# Mutating a minibinder against a DUF600 family protein

The target is a DUF600 family protein, or possibly one domain of it, with this sequence: MTTDPTADLIRAVVTHMIGAADDWKSFSMVISLGGGRLSAVSGFAYSPDGAVSAVTARPSQIMPAVEAYLADRYPDGQALPVKFLVQFDRDVKAYEITFEDSDASRWKVTPANLDAIEAELRPTLG

The starting design is a minibinder of 63 residues: SVEEIYKKYPPEDIKFAVQFQVLGVKDGLGISNRIITYFVKENGKWVEALKIIIPKIEPREKR

This is the structural model for those sequences.
């Protein structure tokens, strides 16, 4: 039993993130929901020198933390977002979580937005 | 192929995104795809050049 589901979610993503450079400083991870359940994981990690890495995480490894976070944040059958963005910077030890309630295309990487989306999602925490 | 992309395009004209996409549960195991999408820059515009879909069976913890 944990007392801080948000911290547990950040820890789970950090622990199970795939694709980040060893020297990553921050990440943005988009967690999509379908039928109220984890349906997709995709994001970017950012190194101090400006390098960007594509990242994801295995759903089974983060699903318990995602479910615990959502149960705490959206109790009593409150409507869930369609996706949310988890941002973390390990140098300043700061995070931000942003929720999208209806637009499933928000934060989706496409050819049209590729030049912009990496920069747009770069965490500016601290 | 990935090799052909890196032979044909300079590194600044190649990007990719990765994701896991959950498909469902079968026999108590999570079924998902790991998807890698490569983009290349042609005539100043990004286009999708290759999508690799890797099926994964994931252990599922239950309480």
């Amino acid at each position: 039993m944990t007392t801080d589901p948000t911290a547990d979610l950040i820890r789970a993503v950090v622990t199970h993130m795939i694709g980040a450079a060893d020297d990553w400083k921050s990440f943005s991870m988009v967690i999509s929901l379908g039928g109220g359940r984890l349906s997709a994981v995709s994001g970017f990690a950012y190194s101090p020198d400006g390098a960007v890495s594509a990242v994801t995480a295995r759903p089974s490894q983060i699903m318990p933390a995602v479910e615990a976070y959502l149960a705490d944040r959206y109790p009593d059958g409150q409507a869930l977002p369609v996706k949310f963005l988890v941002q973390f910077d390990r140098d300043v030890k700061a995070y931000e979580i942003t929720f999208e309630d209806s637009d499933a295309s928000r934060w989706k990487v496409t050819p049209a937005n590729l030049d912009a989306i990496e920069a747009e999602l770069r965490p500016t925490l601290g | 192929s990935v090799e052909e992309i890196y032979k044909k395009y300079p590194p600044e004209d190649i990007k990719f995104a990765v994701q896991f996409q959950v498909l469902g549960v079968k026999d108590g195991l999570g079924i998902s795809n790991r998807i890698i999408t490569y983009f290349v820059k042609e005539n100043g515009k990004w286009v999708e050049a290759l999508k690799i879909i890797i099926p994964k069976i994931e252990p599922r913890e239950k309480r």

Every structure and every verdict on binding here is computed rather than measured.

The binder lays its first strand alongside a strand of the target, with F20 and V22 pairing backbone to backbone with target V41 and S39. F20 also rests against target T56 through P59, and V18 against target A54 through T56. At one end of the site, binder K15 forms salt bridges with target D115 and E118, while F39 and W46 cover target P111 and L114. At the other, binder E58 pairs with target R58. Each mutant is compared with the parent sequence, meaning the best design so far, and all mutations are in the binder.

Mutant 1 is K15W/Q19H, in the first strand. Besides forming its salt bridges, K15 leans on target L114, and Q19 touches target S42. The result is a large predicted loss, so the parent sequence stays. H19 still meets target S42, and W15 lies against target F44, V52, L114 and E118, but the salt bridges are gone and binder V18 slips off target A54 and V55. The added packing probably cannot replace the charge pairing, although H19 may share the blame.

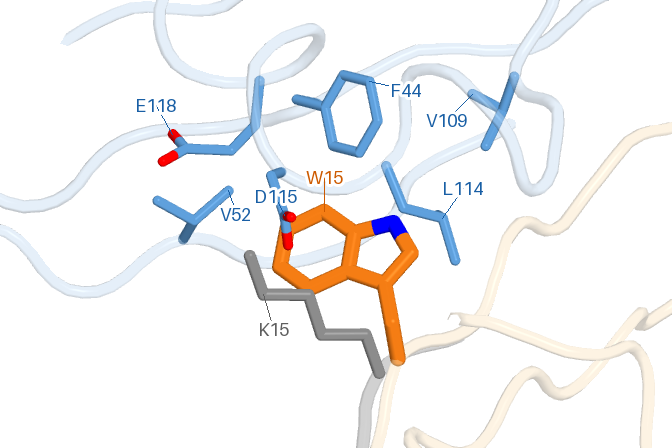
K15W is shown with target F44, V52, V109, L114, D115 and E118, with the old side chain in gray, the new one in orange and target residues in blue. The close-ups each come from a single predicted structure, whose polar contacts are dashed; only those that persist from model to model count as bonds in the text.

Mutant 2 is F20L/V22T. Both original residues pair with the target strand and touch target P59. This mutant is expected to be a weaker binder and is set aside. The backbone hydrogen bonds survive and T22 keeps the valine's contacts, but L20 no longer reaches target A57. Leucine may fill the space less well, or threonine may be too polar beside the proline; the two effects cannot be separated.

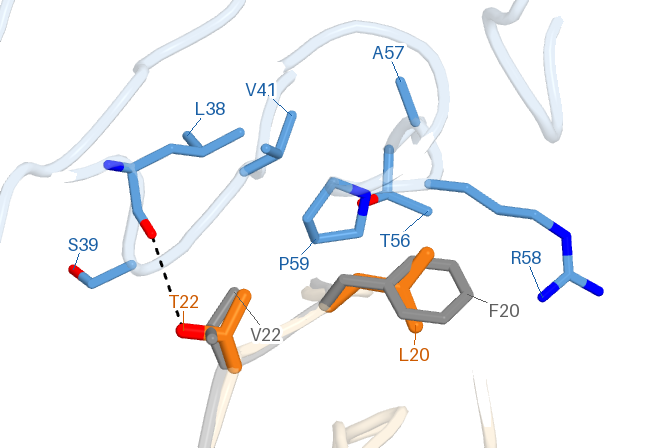
F20L/V22T is shown with target L38, S39, V41 and T56 through P59.

Mutant 3 is A17N, at a first-strand alanine that only grazes target A54 and V109. A large predicted loss follows, and the alanine stays. The mutant cannot be placed reliably on the target, so there are no new contacts to read. Possibly a longer, polar amide is hard to accommodate between these nonpolar neighbors.

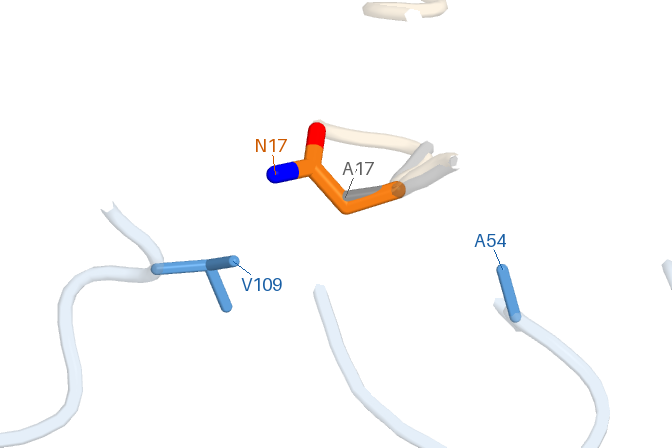
A17N is laid onto the pose of the parent sequence, beside target A54 and V109.

Mutant 4 is R60L, in the binder's tail, where the arginine lies near the similarly charged target R37. It brings a predicted gain and becomes the parent sequence. L60 settles against target S60 and M63, binder E61 gains a backbone hydrogen bond to target S60, and V22 reaches target L38, though E58 gives up some contact with target S60. Trading repulsion for nonpolar packing is the likely benefit.

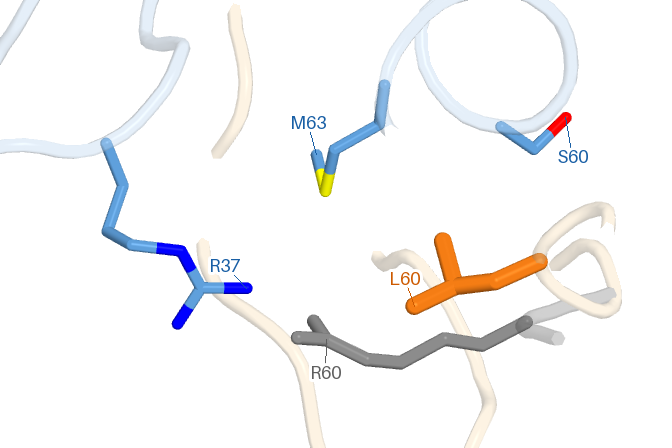
R60L is shown with target R37, S60 and M63.

Mutant 5 is A17G/L60P, changing the alanine near target A54 and V109 and the leucine on target S60 and M63. It is expected to be a much weaker binder, and neither mutation is kept. G17 only skims target A54, P60 has no lasting contact, and the backbone bond from binder E61 disappears. Proline may bend the tail away and glycine may loosen the strand, but neither is tested alone.

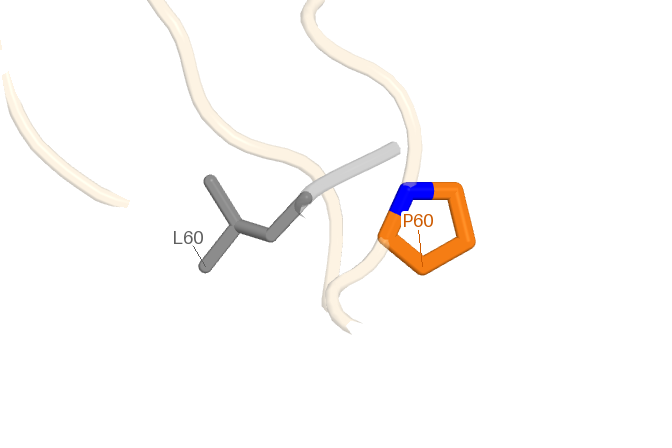
L60P is shown with the parent binder laid onto the mutant's pose.

Mutant 6 is A17T/E61A. A17 lightly touches target A54 and V109, while E61 bonds to the backbone of target S60 and rests on target Q61 and P64. The pair gives a predicted gain, and both are carried forward. A61 preserves the glutamate's contacts. T17 now sits against target F44 and V109, while binder F39 leaves V109 and Q19 picks up target A40. Threonine's compact, branched shape suits a strand and may fill this space as asparagine cannot, though the credit belongs to the pair.

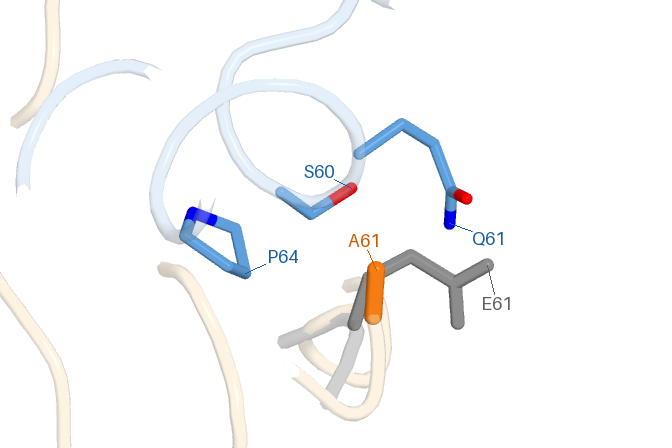
E61A is shown with target S60, Q61 and P64.

Mutant 7 is R34F, replacing a second-strand arginine that sits close to the positive target R58. Predicted binding is about the same, so R34 remains. F34 removes the like-charge pairing and touches target T56. These contacts do not explain the lack of a gain, though water may already screen the two arginines from each other.

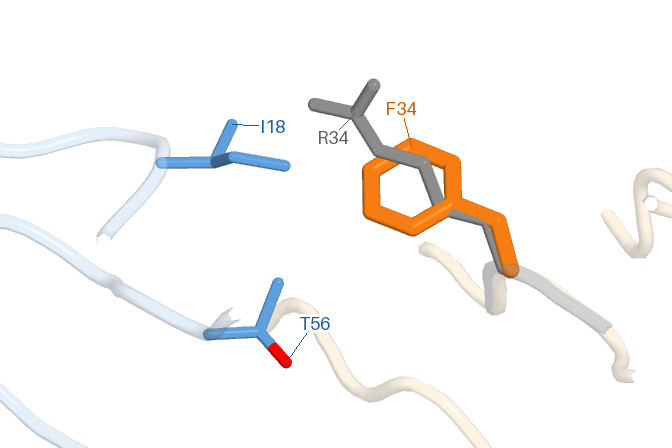
R34F is shown with target I18 and T56.

Mutant 8 is E58W, in the third strand. The glutamate forms a salt bridge with target R58 and a hydrogen bond with target S60. The predicted loss is large, and the mutation is dropped. W58 finds no stable partner and the binder shifts, pulling V18 off target A54 and V55, and V25 off target M63. The acid probably helps hold this end in position, though tryptophan's bulk could also be disruptive.

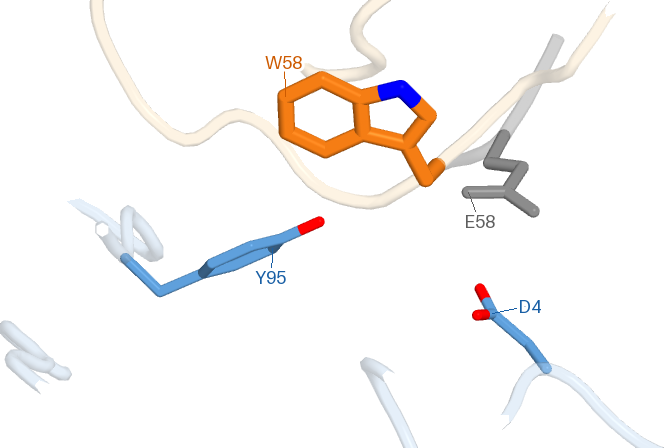
E58W is shown with target D4 and Y95, with the parent binder laid onto the mutant's pose.

Mutant 9 is R63N, at the binder's C-terminus, which just brushes target P64. No real change in binding is predicted, and the parent sequence stands. N63 brushes the same proline, and elsewhere binder K15 loses its packing against target E118 but keeps the salt bridge. The chain end seems too loosely engaged to matter much.

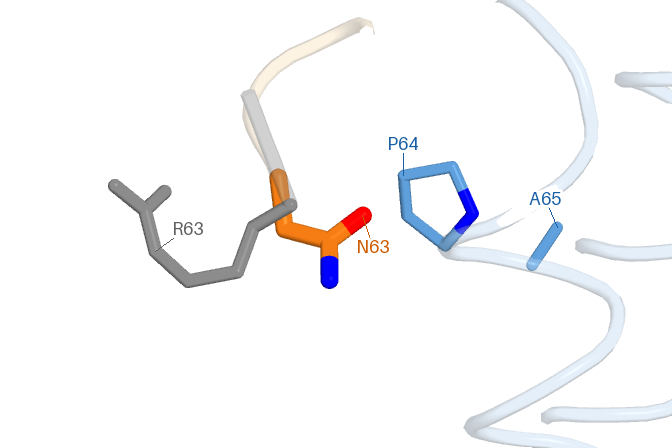
R63N is shown with target P64 and A65.

Mutant 10 is G30V, at a second-strand glycine with no consistent target contact. It is expected to be a stronger binder and takes over as the parent sequence. V30 lies against target S60 and M63. Around it, binder V22 reaches target M63, V25 meets target R37, and L60 trades target S60 for P64. Valine probably fills out a nonpolar cluster around the methionine, and may also steady the strand.

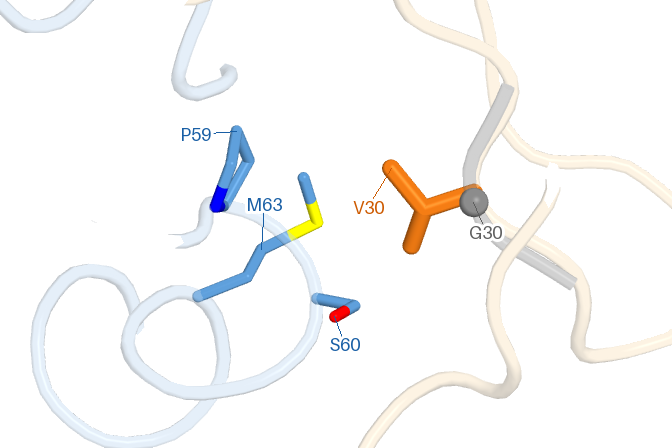
G30V is shown with target P59, S60 and M63.

Mutant 11 is P59H, at a binder proline in marginal contact with target S60. It comes out level in predicted binding and is not adopted. H59 makes only glancing contact with target S60 and Q61. Although both its neighbors in the chain engage the target, this side chain apparently contributes little.

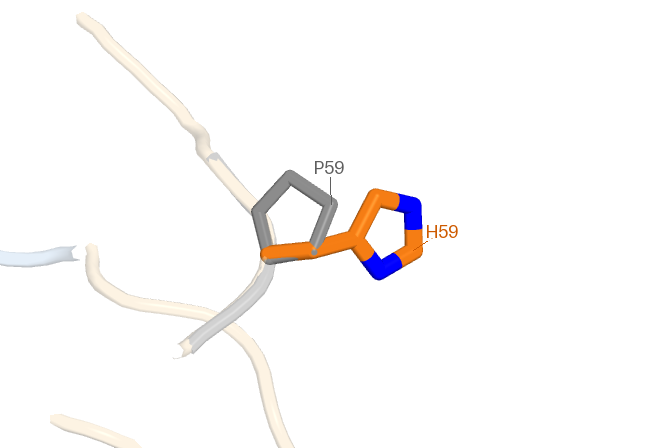
P59H is shown in close-up on the binder.

Mutant 12 is F16S, removing a first-strand aromatic ring that rests on target A54. The mutant is expected to bind about as well as the parent sequence, which keeps F16. S16 hardly reaches the alanine, so the ring's contact appears dispensable. A large side chain at an interface need not be an important one.

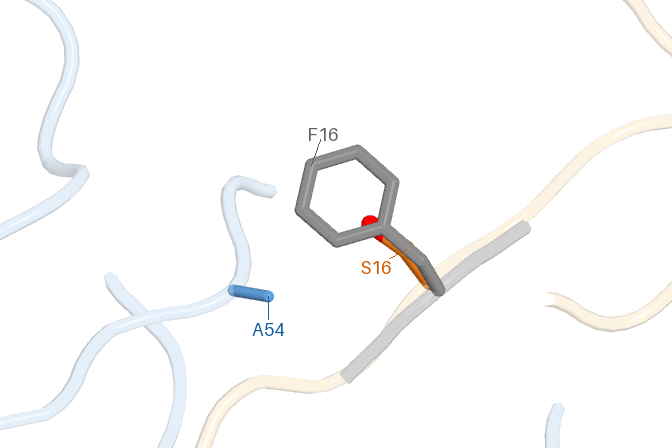
F16S is shown with target A54.

Mutant 13 is E48K, reversing the charge of a third-strand residue that scarcely meets target P111. This produces a large predicted loss, and E48 stays. No dependable model of the complex emerges, and the glutamate's faint contact does not explain why. It might support the binder's own fold or charge balance.

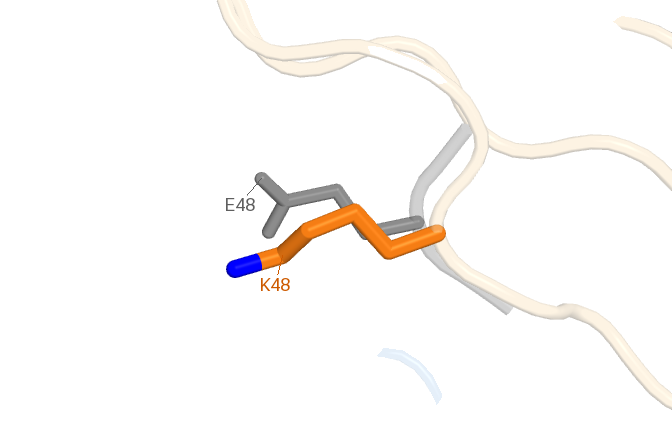
E48K is laid onto the pose of the parent sequence.

Mutant 14 is V47S, at the adjacent position, also on the fringe of target P111. There is neither a predicted gain nor a loss to speak of, so the valine is retained. S47 touches the proline just as lightly, which suggests that the interface asks little of this side chain.

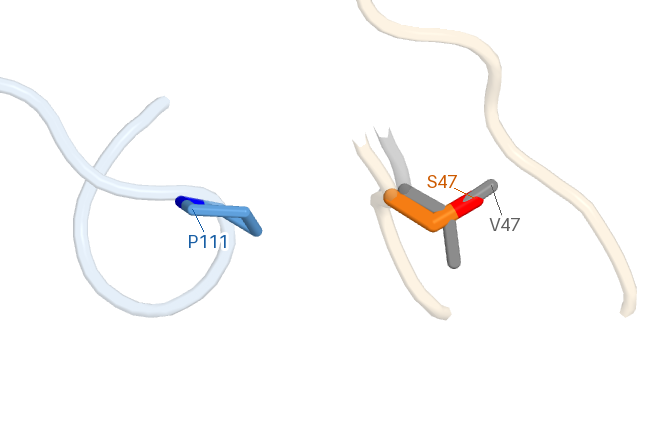
V47S is shown with target P111.

Mutant 15 is K15E, at the lysine that leans on target L114 and pairs with target D115 and E118. A much weaker binder is expected, and the lysine is kept. E15 still touches target L114, but has no salt bridges and puts a negative charge near target E118. Binder V18 and V25 also lose contact with target V55 and R37, respectively. Together with mutant 1, this suggests that the acidic patch needs a positive partner.

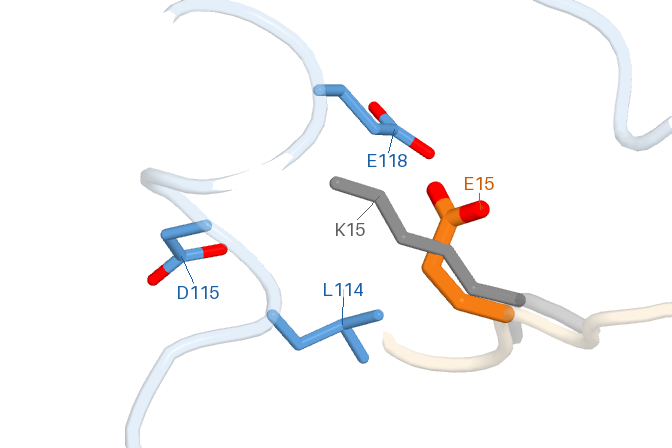
K15E is shown with target L114, D115 and E118.

Mutant 16 is E58D, shortening the acid that bonds to target R58 and S60. Predicted binding is essentially unchanged, and E58 stays. D58 keeps the salt bridge but loses the hydrogen bond to the serine. Read alongside E58W, this implies that the charge matters more than that bond or the exact reach.

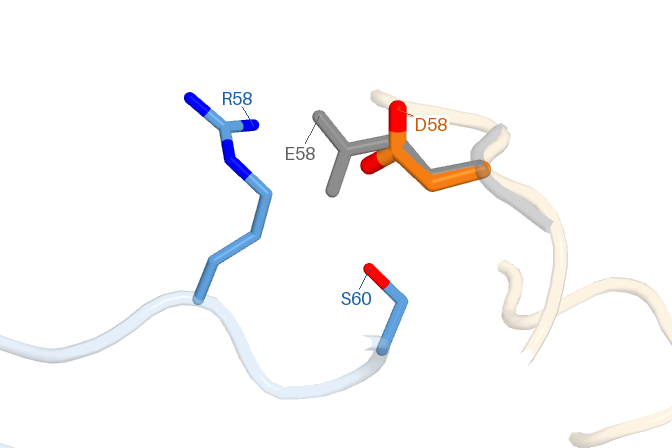
E58D is shown with target R58 and S60.

The best design is mutant 10, which carries A17T/G30V/R60L/E61A and is expected to be a much stronger binder than the starting design. Its interface is modelled with confidence, and its sequence is: SVEEIYKKYPPEDIKFTVQFQVLGVKDGLVISNRIITYFVKENGKWVEALKIIIPKIEPLAKR

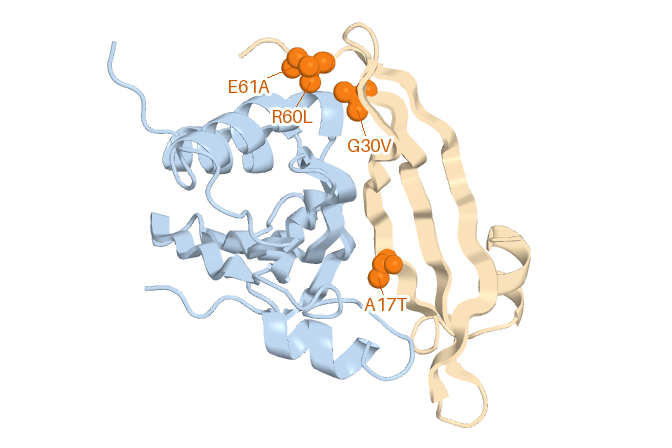
The whole final complex is shown with the target in pale blue, the binder in pale orange and the side chains that differ from the start as orange spheres.

Against this target, the predictions favor a binder strand that pairs with target S39 through S42 and presents nonpolar side chains: V18, F20 and V22. Threonine is favored at binder position 17, at least together with A61. At one end, binder K15 supplies a positive charge for target D115 and E118, beside the aromatic F39 and W46, which are never varied here. At the other, the predictions favor an acid of either length at binder position 58 for target R58, and aliphatic side chains at 30 and 60 around target M63.

Binder positions 16, 34, 47, 59 and 63 tolerate the substitutions tried. The predictions argue against removing the complementary charges at 15 and 58, placing asparagine at 17 or reversing the charge at 48, and against the combinations F20L/V22T and A17G/L60P.